Editing a minibinder against interleukin-2

The target was interleukin-2 from the night monkey Aotus nigriceps, a cytokine that promotes T-cell growth. The binding site spanned helices and loops, with aromatic and aliphatic side chains lying among charged ones.

Target sequence: APTSSSTKKTQLQLEHLLLDLQMLLNGINNYKNPKLTRMLTFKFYMPKKATELKHLQCLEEELKPLEEVLNLAQSKNFHLRDTRDIISNINVLVLELKGSETTFTCEYDDDTATIIEFLNGWITFCQSIISTLT

Starting 76-residue minibinder: MVRKSRSLMTEEEQFEDFVERLIRAYLKDPGEITIDLIASLSDEKVEQFIEVLQRMNLSEAEKQRMLELVKEVRSQ

Computed backbone of the complex, before any changes:
């Protein structure tokens, strides 16, 4: 069935967000440097519930830590220049998608996640929401 | 569990939160990412790092271990 113009924009934005998260994950998985494996000791907060767009507030709140960990992981043989642009794009998309609900407070799970689990979790979120729109 | 929203935090508070998370990560599994941070800090930020460390709910042995790391890293 035809979708509204607003729904099509949301779907496109989620597809771009999904691709950006996948690019970060692929970049991390392609590195075999021992310094990169130690970045797995840093833990990210994950939301208790991630079922709708407003829950992207929880991703927004972790983007600064994500950027800092990736910046610290850089070395002579490891460059993340595209990563800064990718995170900037993610930030813009998340701000647009989460909406302007000012009363939402993100609640985080007690269990924390590695960077790989964190990225996979938000990739799964994007895939799930996209599925409901198509 | 509820955390303070990062949009309500100052930049100083955001740095302190990040430092605390890195110290906890290092104590669990020592790694170069925390060492890289310590090496990159200005003298002012090292003082802030130490202030965070001192107020954390850690044993005296853990605090001393981290202080020795800071001294070692900064002395080259």
């Amino acid at each position: 069935a035809p979708t509204s113009s607003s729904t099509k924009k949301t779907q496109l934005q989620l597809e771009h967000l999904l691709l950006d998260l996948q690019m970060l994950l692929n970049g991390i998985n392609n590195y075999k440097n021992p310094k990169l494996t130690r970045m797995l000791t840093f833990k990210f907060y994950m939301p208790k519930k991630a079922t709708e767009l407003k829950h992207l507030q929880c991703l927004e709140e972790e983007l600064k830590p994500l950027e800092e960990v990736l910046n610290l992981a850089q070395s002579k043989n490891f460059h993340l220049r595209d990563t800064r642009d990718i995170i900037s794009n993610i930030n813009v998309l998340v701000l647009e998608l989460k909406g302007s609900e000012t009363t939402f407070t993100c609640e985080y799970d007690d269990d924390t996640a590695t960077i790989i689990e964190f990225l996979n979790g938000w990739i799964t979120f994007c895939q799930s929401i996209i599925s409901t729109l198509t | 569990m509820v955390r303070k929203s990062r949009s309500l935090m100052t930049e100083e508070e955001q740095f302190e939160d990040f430092v605390e998370r890195l110290i906890r990560a290092y104590l669990k599994d020592p790694g170069e990412i925390t060492i890289d941070l310590i090496a990159s800090l200005s003298d002012e930020k090292v003082e802030q790092f130490i202030e965070v460390l001192q107020r954390m709910n850690l044993s005296e042995a853990e605090k001393q271990r981290m202080l020795e790391l800071v001294k070692e890293v900064r002395s080259q």

All structures and binding outcomes here were predicted by a model, and none was measured.

In the starting design, the binder's N-terminal loop ran along target Tyr45, Glu61 and Tyr108. On binder helix 1, Phe18 lay against target Phe42, Pro65, Glu68, Val69 and Leu72, while binder Arg21 reached target Glu62. Helix 2 rested on target Val69 and Leu72. Each round edited the running best, initially this design.

1. M1W, S5R and R21W together made a far poorer predicted binder. Binder Arg21 had formed a salt bridge with target Glu62, while loop residues Met1 and Ser5 had hydrogen-bonded to target Tyr108 and Glu61, respectively. The variant could not be placed reliably, and this round alone could not apportion the blame.

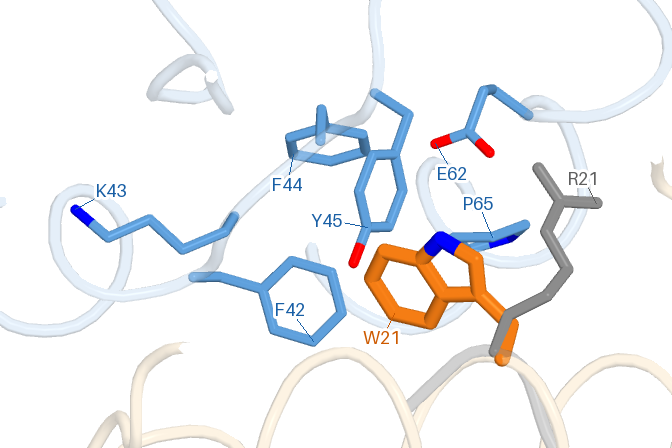
R21W with the old binder overlaid on the new pose, showing the old side chain in gray, the new in orange, and target residues including Phe42, Tyr45 and Glu62 in blue. Dashes in these pictures mark polar contacts in a single prediction; only those that persist from model to model count as bonds in the text.

2. R3V, R21L and P30E ranked far worse. In the binder's loops, Arg3 had leaned on target Tyr45 and Tyr108, whereas Pro30 had no lasting contact. No dependable pose emerged. Leucine at position 21 could not form arginine's salt bridge, one plausible cause.

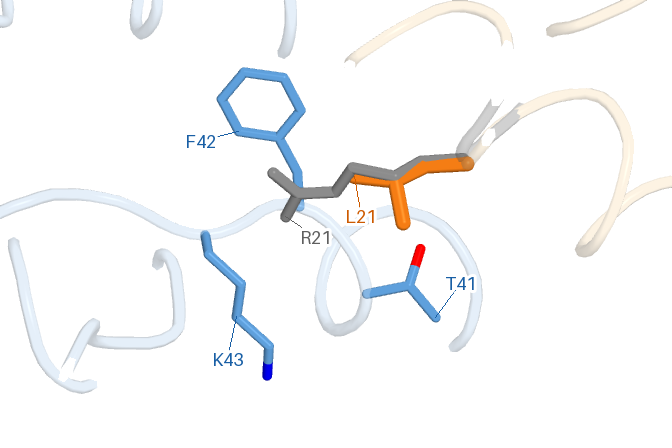
R21L, with the old binder overlaid on the new pose, near target Thr41, Phe42 and Lys43.

3. S5K, R21S and P30Y were strongly disfavored by the calculation. Binder Ser5 and Arg21, partners of target Glu61 and Glu62, were both replaced, and the binding mode was again uncertain. Every round so far had removed Arg21, which cast suspicion on that loss without isolating it.

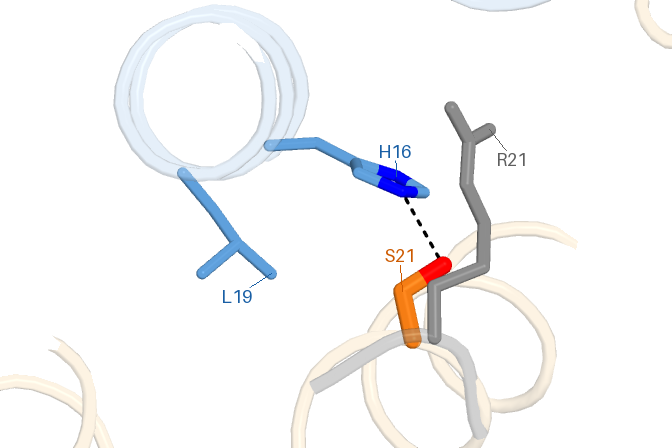
R21S, with the old binder overlaid on the new pose, near target His16 and Leu19.

4. D36N gave a far better predicted binder and became the running best. On binder helix 2, Asp36 had only grazed target Leu72, but Asn36 hydrogen-bonded to its backbone. An amide can donate a hydrogen bond to a backbone carbonyl, whereas a carboxylate of similar size cannot. That bond, the removal of a negative charge, or both may have helped. Binder Asp17 also gained a hydrogen bond to target Tyr45.

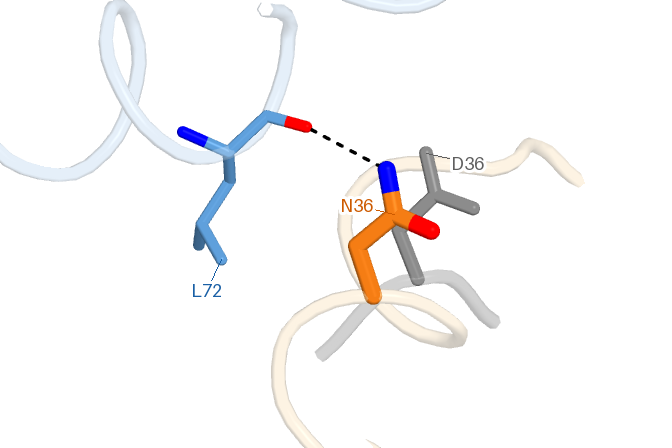
D36N beside target Leu72.

5. R3Y ranked about the same as the running best and was not kept. In the binder's N-terminal loop, Arg3 had touched target Tyr45, and the new ring touched both Tyr45 and Tyr108. Binder Arg6 lost a backbone hydrogen bond to target Glu61, possibly offsetting the added packing.

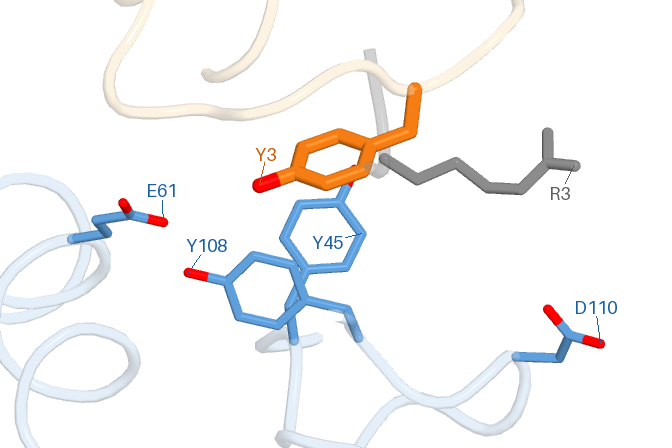
R3Y among target Tyr45, Glu61, Tyr108 and Asp110.

6. P30Q was computed to be roughly neutral and was set aside. The binder's loop proline had made a backbone hydrogen bond to target Arg38. Glutamine bonded to that residue's backbone and to target Thr41, and lay against both. Extra polar contacts may merely have repaid the cost of shedding water.

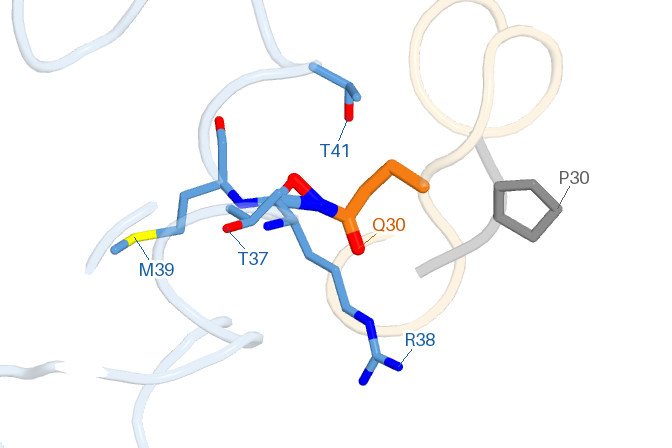
P30Q near target Arg38, Met39 and Thr41.

7. S7A left the ranking essentially unchanged, so serine stayed. This binder loop position hydrogen-bonded to target Glu61 through its backbone, as alanine also did, suggesting that the hydroxyl was dispensable.

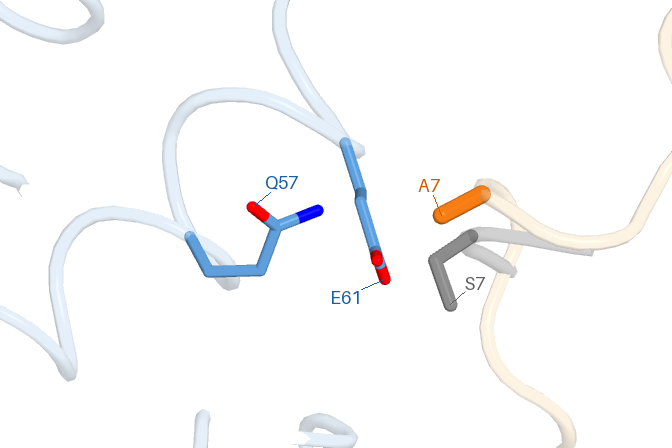
S7A beside target Gln57 and Glu61.

8. F18Y was computed to be highly unfavorable. The ring on binder helix 1 kept target Phe42, Pro65 and Glu68 but lost Val69 and Leu72. Binder Arg21 also lost its hydrogen bond to the backbone of target Lys43. The added hydroxyl probably fitted poorly in this largely hydrophobic patch.

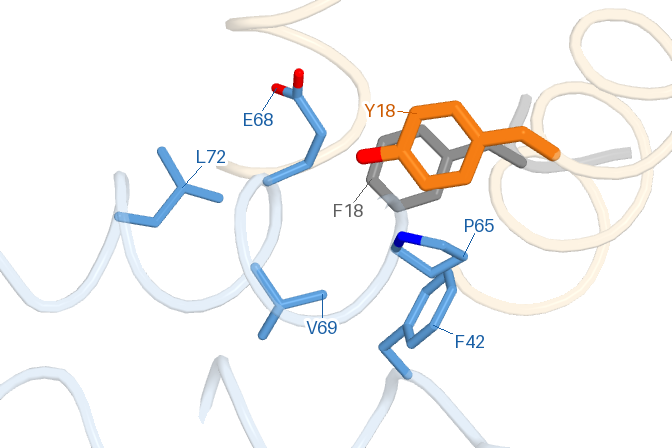
F18Y among target Phe42, Pro65, Glu68, Val69 and Leu72.

9. A25S was expected to hurt binding. Alanine on binder helix 1 had nestled against target Thr41 and Phe42, and serine traded that packing for a hydrogen bond to the Thr41 backbone. The pose shifted, and binder Arg21 lost its bond to target Lys43. A small nonpolar group seemed to suit the spot better.

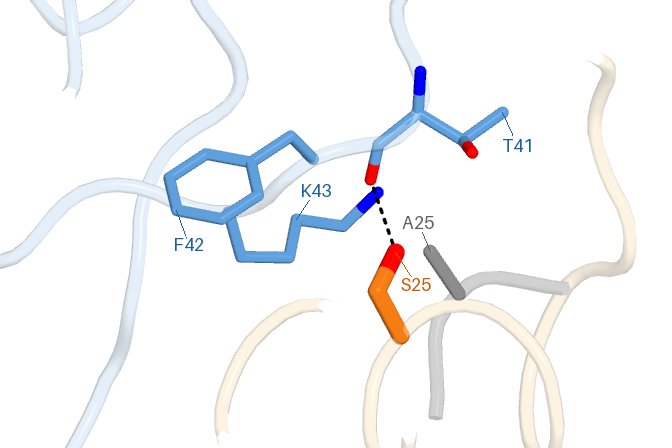
A25S beside target Thr41, Phe42 and Lys43.

10. S7K, E32L and N36D together ranked far worse. Binder Lys7 reached the backbone of target Thr102 and Phe104. On helix 2, Leu32 touched target Arg38 but gave up glutamate's salt bridge to target Lys35. Binder Asp36 exchanged the bond to target Leu72 for salt bridges with Arg38 and Lys76. Undoing round 4 likely contributed, despite those new charge pairs.

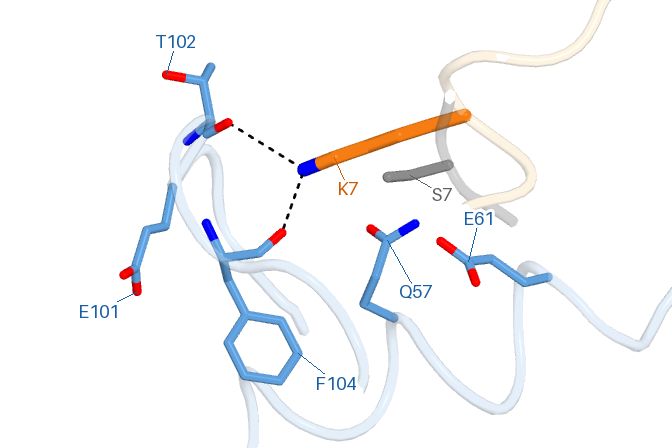
S7K near target Gln57, Glu61, Thr102 and Phe104.

11. L22H, N36D and L37F produced a poorer predicted binder. On binder helix 1, His22 kept leucine's contact with target Phe42 and added a hydrogen bond to Glu68. Binder Asp36 paired with target Lys76 in place of Leu72, and binder Phe37 only brushed target Leu72, where leucine had packed. The pose moved, perhaps because helix 2 had lost its hold there.

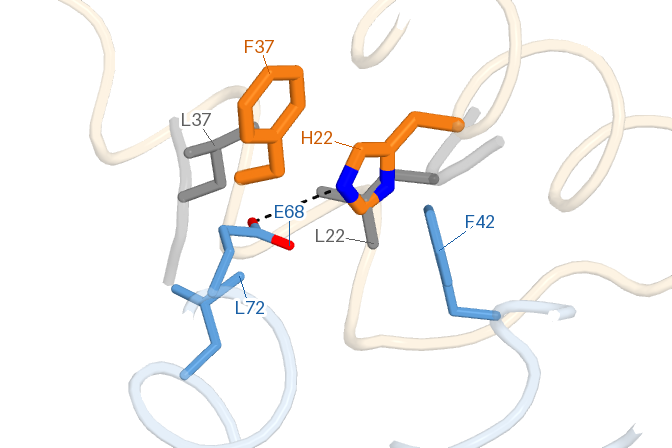
L22H and L37F near target Phe42, Glu68 and Leu72.

12. S7K, L22M and K28E were favored by the calculation and joined D36N in the running best. On binder helix 1, Lys28 had sat near the like-charged target Lys43, and glutamate replaced that repulsion with a salt bridge while touching target Thr41. Binder Lys7 kept the backbone bond to target Glu61 and added contacts with Gln57 and the Phe104 backbone. Binder Met22, like leucine, rested on target Phe42. The charge reversal offered an appealing explanation, but no edit was tested alone.

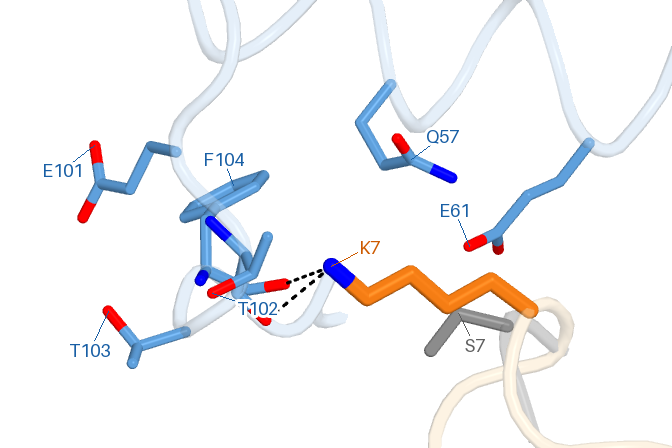
S7K near target Gln57, Glu61 and Phe104.

13. A25R ranked worse than the new running best. Binder Arg25 retained alanine's contacts with target Thr41 and Phe42 and bonded to the Thr41 backbone, but brought positive charge close to target Lys43. Binder Phe18 also lost touch with target Leu72. Together with A25S, this suggested a preference for a small nonpolar side chain.

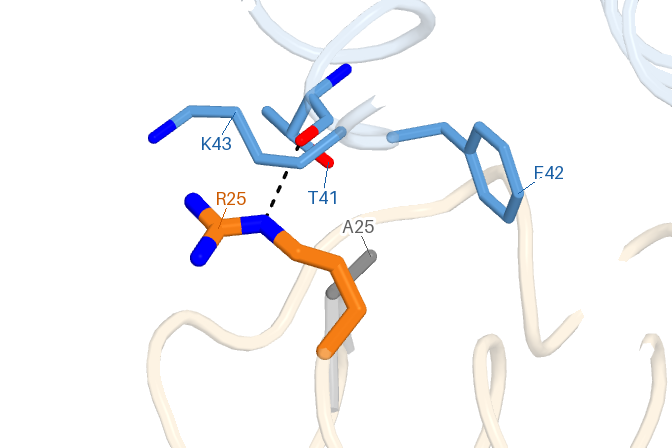
A25R beside target Thr41, Phe42 and Lys43.

14. N36V was expected to make little difference and was not adopted. Binder Val36 replaced the hydrogen bond to the target Leu72 backbone with packing against Met39 and Leu72. That bond therefore looked replaceable, and the gain in round 4 may have owed much to removing aspartate's charge.

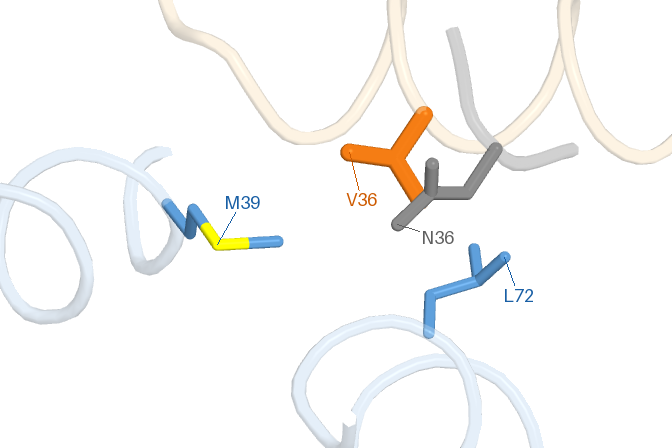
N36V beside target Met39 and Leu72.

15. R21D was strongly disfavored by the calculation. Binder Arg21 had lain across target Phe42, Tyr45 and Pro65, bonded to the Lys43 backbone and paired with Glu62. Aspartate offered a shorter chain and the opposite charge, and the model found no trustworthy placement. Changing this position alone was enough to unsettle the predicted complex.

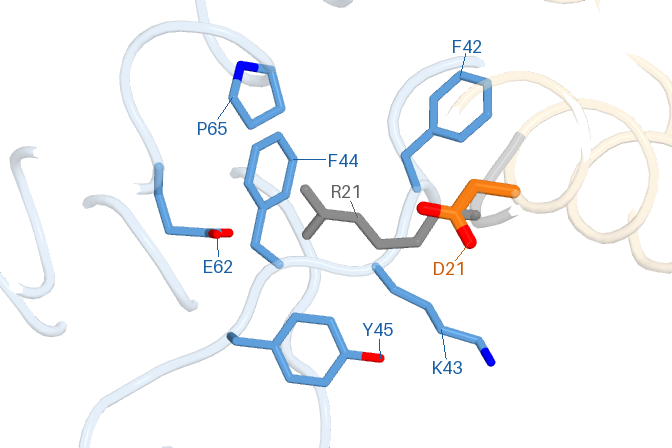
R21D among target Phe42, Lys43, Tyr45, Glu62 and Pro65.

16. F18L, P30D and N36W made a far poorer predicted binder. Binder Leu18 kept target Phe42 and Glu68 but lost Pro65, Val69 and Leu72. Binder Asp30 found no stable partner where proline had skimmed target Arg38, and binder Trp36 swapped the backbone bond for packing against target Met39, Leu72 and Ala73. Given round 8, losing Phe18 was a likely, though unisolated, cause.

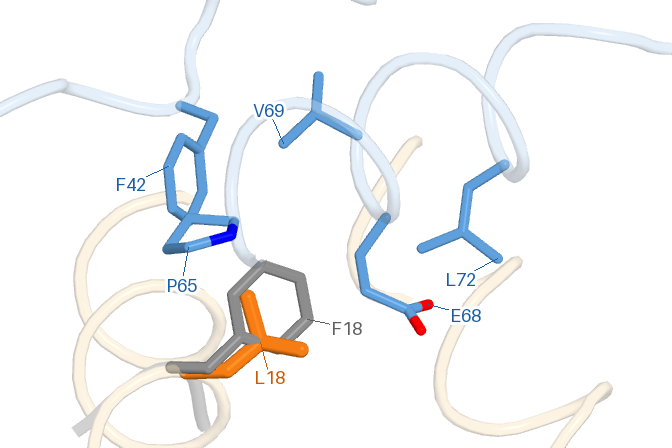
F18L among target Phe42, Pro65, Glu68, Val69 and Leu72.

17. R21V was computed to be highly unfavorable. Valine lacked the reach and charge with which binder Arg21 had engaged target Glu62, and no reliable pose resulted. Since valine is neutral, aspartate's negative charge was probably not the whole problem in round 15.

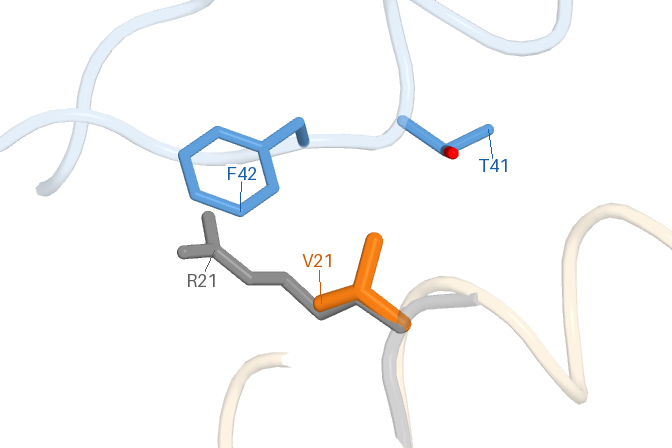
R21V, with the old binder overlaid on the new pose, near target Thr41 and Phe42.

18. R21W, this time alone, ranked far worse. Tryptophan might in principle have packed against target Phe42 and Tyr45 as arginine did, yet the binder's placement was uncertain. Bulk apparently could not replace arginine's combination of length, positive charge and hydrogen bonding.

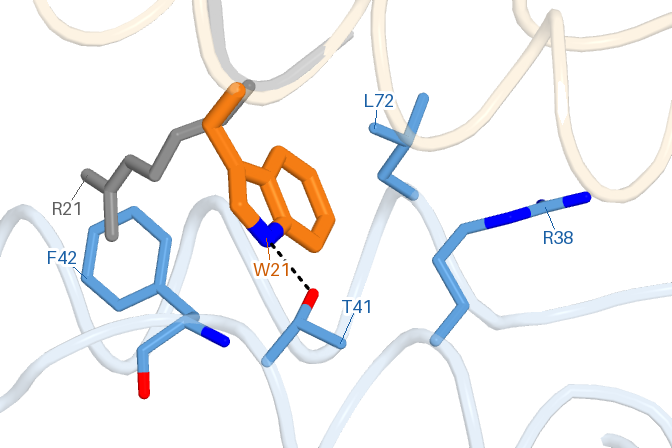
R21W, with the old binder overlaid on the new pose, near target Arg38, Thr41, Phe42 and Leu72.

19. D29E ranked slightly better and was kept. In the loop between the binder's first two helices, Asp29 had rested on target Thr41, which the longer glutamate scarcely contacted. The contacts did not explain this small gain.

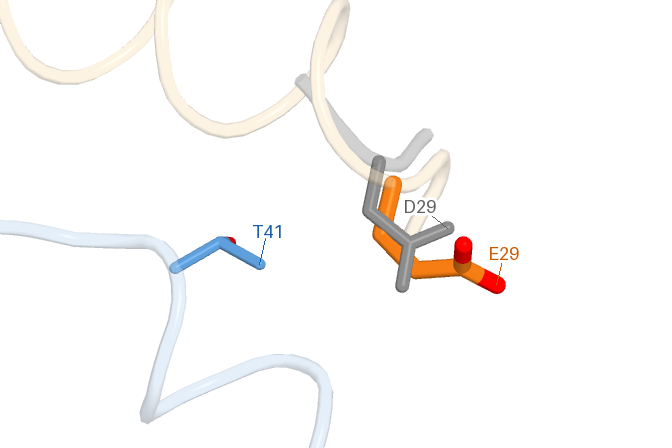
D29E beside target Thr41.

The best design overall carried S7K, L22M, K28E, D29E and D36N. It ranked far better than the start, and its interface was predicted with confidence.

Final sequence: MVRKSRKLMTEEEQFEDFVERMIRAYLEEPGEITINLIASLSDEKVEQFIEVLQRMNLSEAEKQRMLELVKEVRSQ

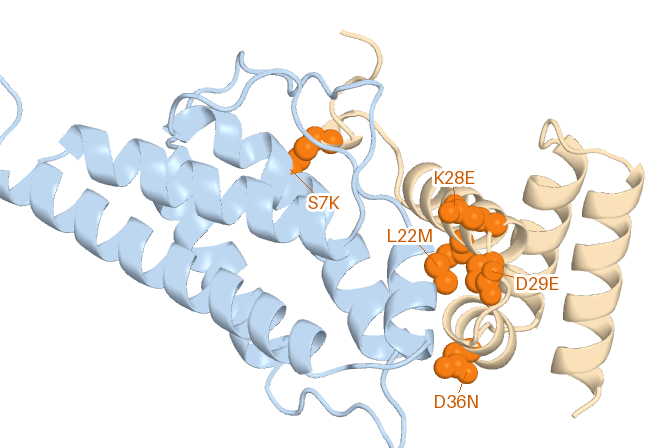
The final complex, with the target in pale blue, the binder in pale orange and the side chains that differ from the start as orange spheres.

Against this target, the predictions favored two anchors on binder helix 1. One was arginine at 21, lying across target Phe42 and Tyr45 and bonding to Glu62 and the Lys43 backbone. The other was phenylalanine at 18, covering the patch around target Phe42, Pro65, Val69 and Leu72. They also favored a small nonpolar alanine at binder position 25 and an uncharged asparagine or valine at 36, beside target Leu72. Binder Lys7, Met22 and Glu28 were favored as a set, with the glutamate complementing target Lys43. Extra contacts from binder positions 3 and 30 brought no clear predicted benefit. The calculations argued against replacing binder Arg21, adding a hydroxyl to Phe18, putting serine or arginine at 25, or restoring aspartate at 36.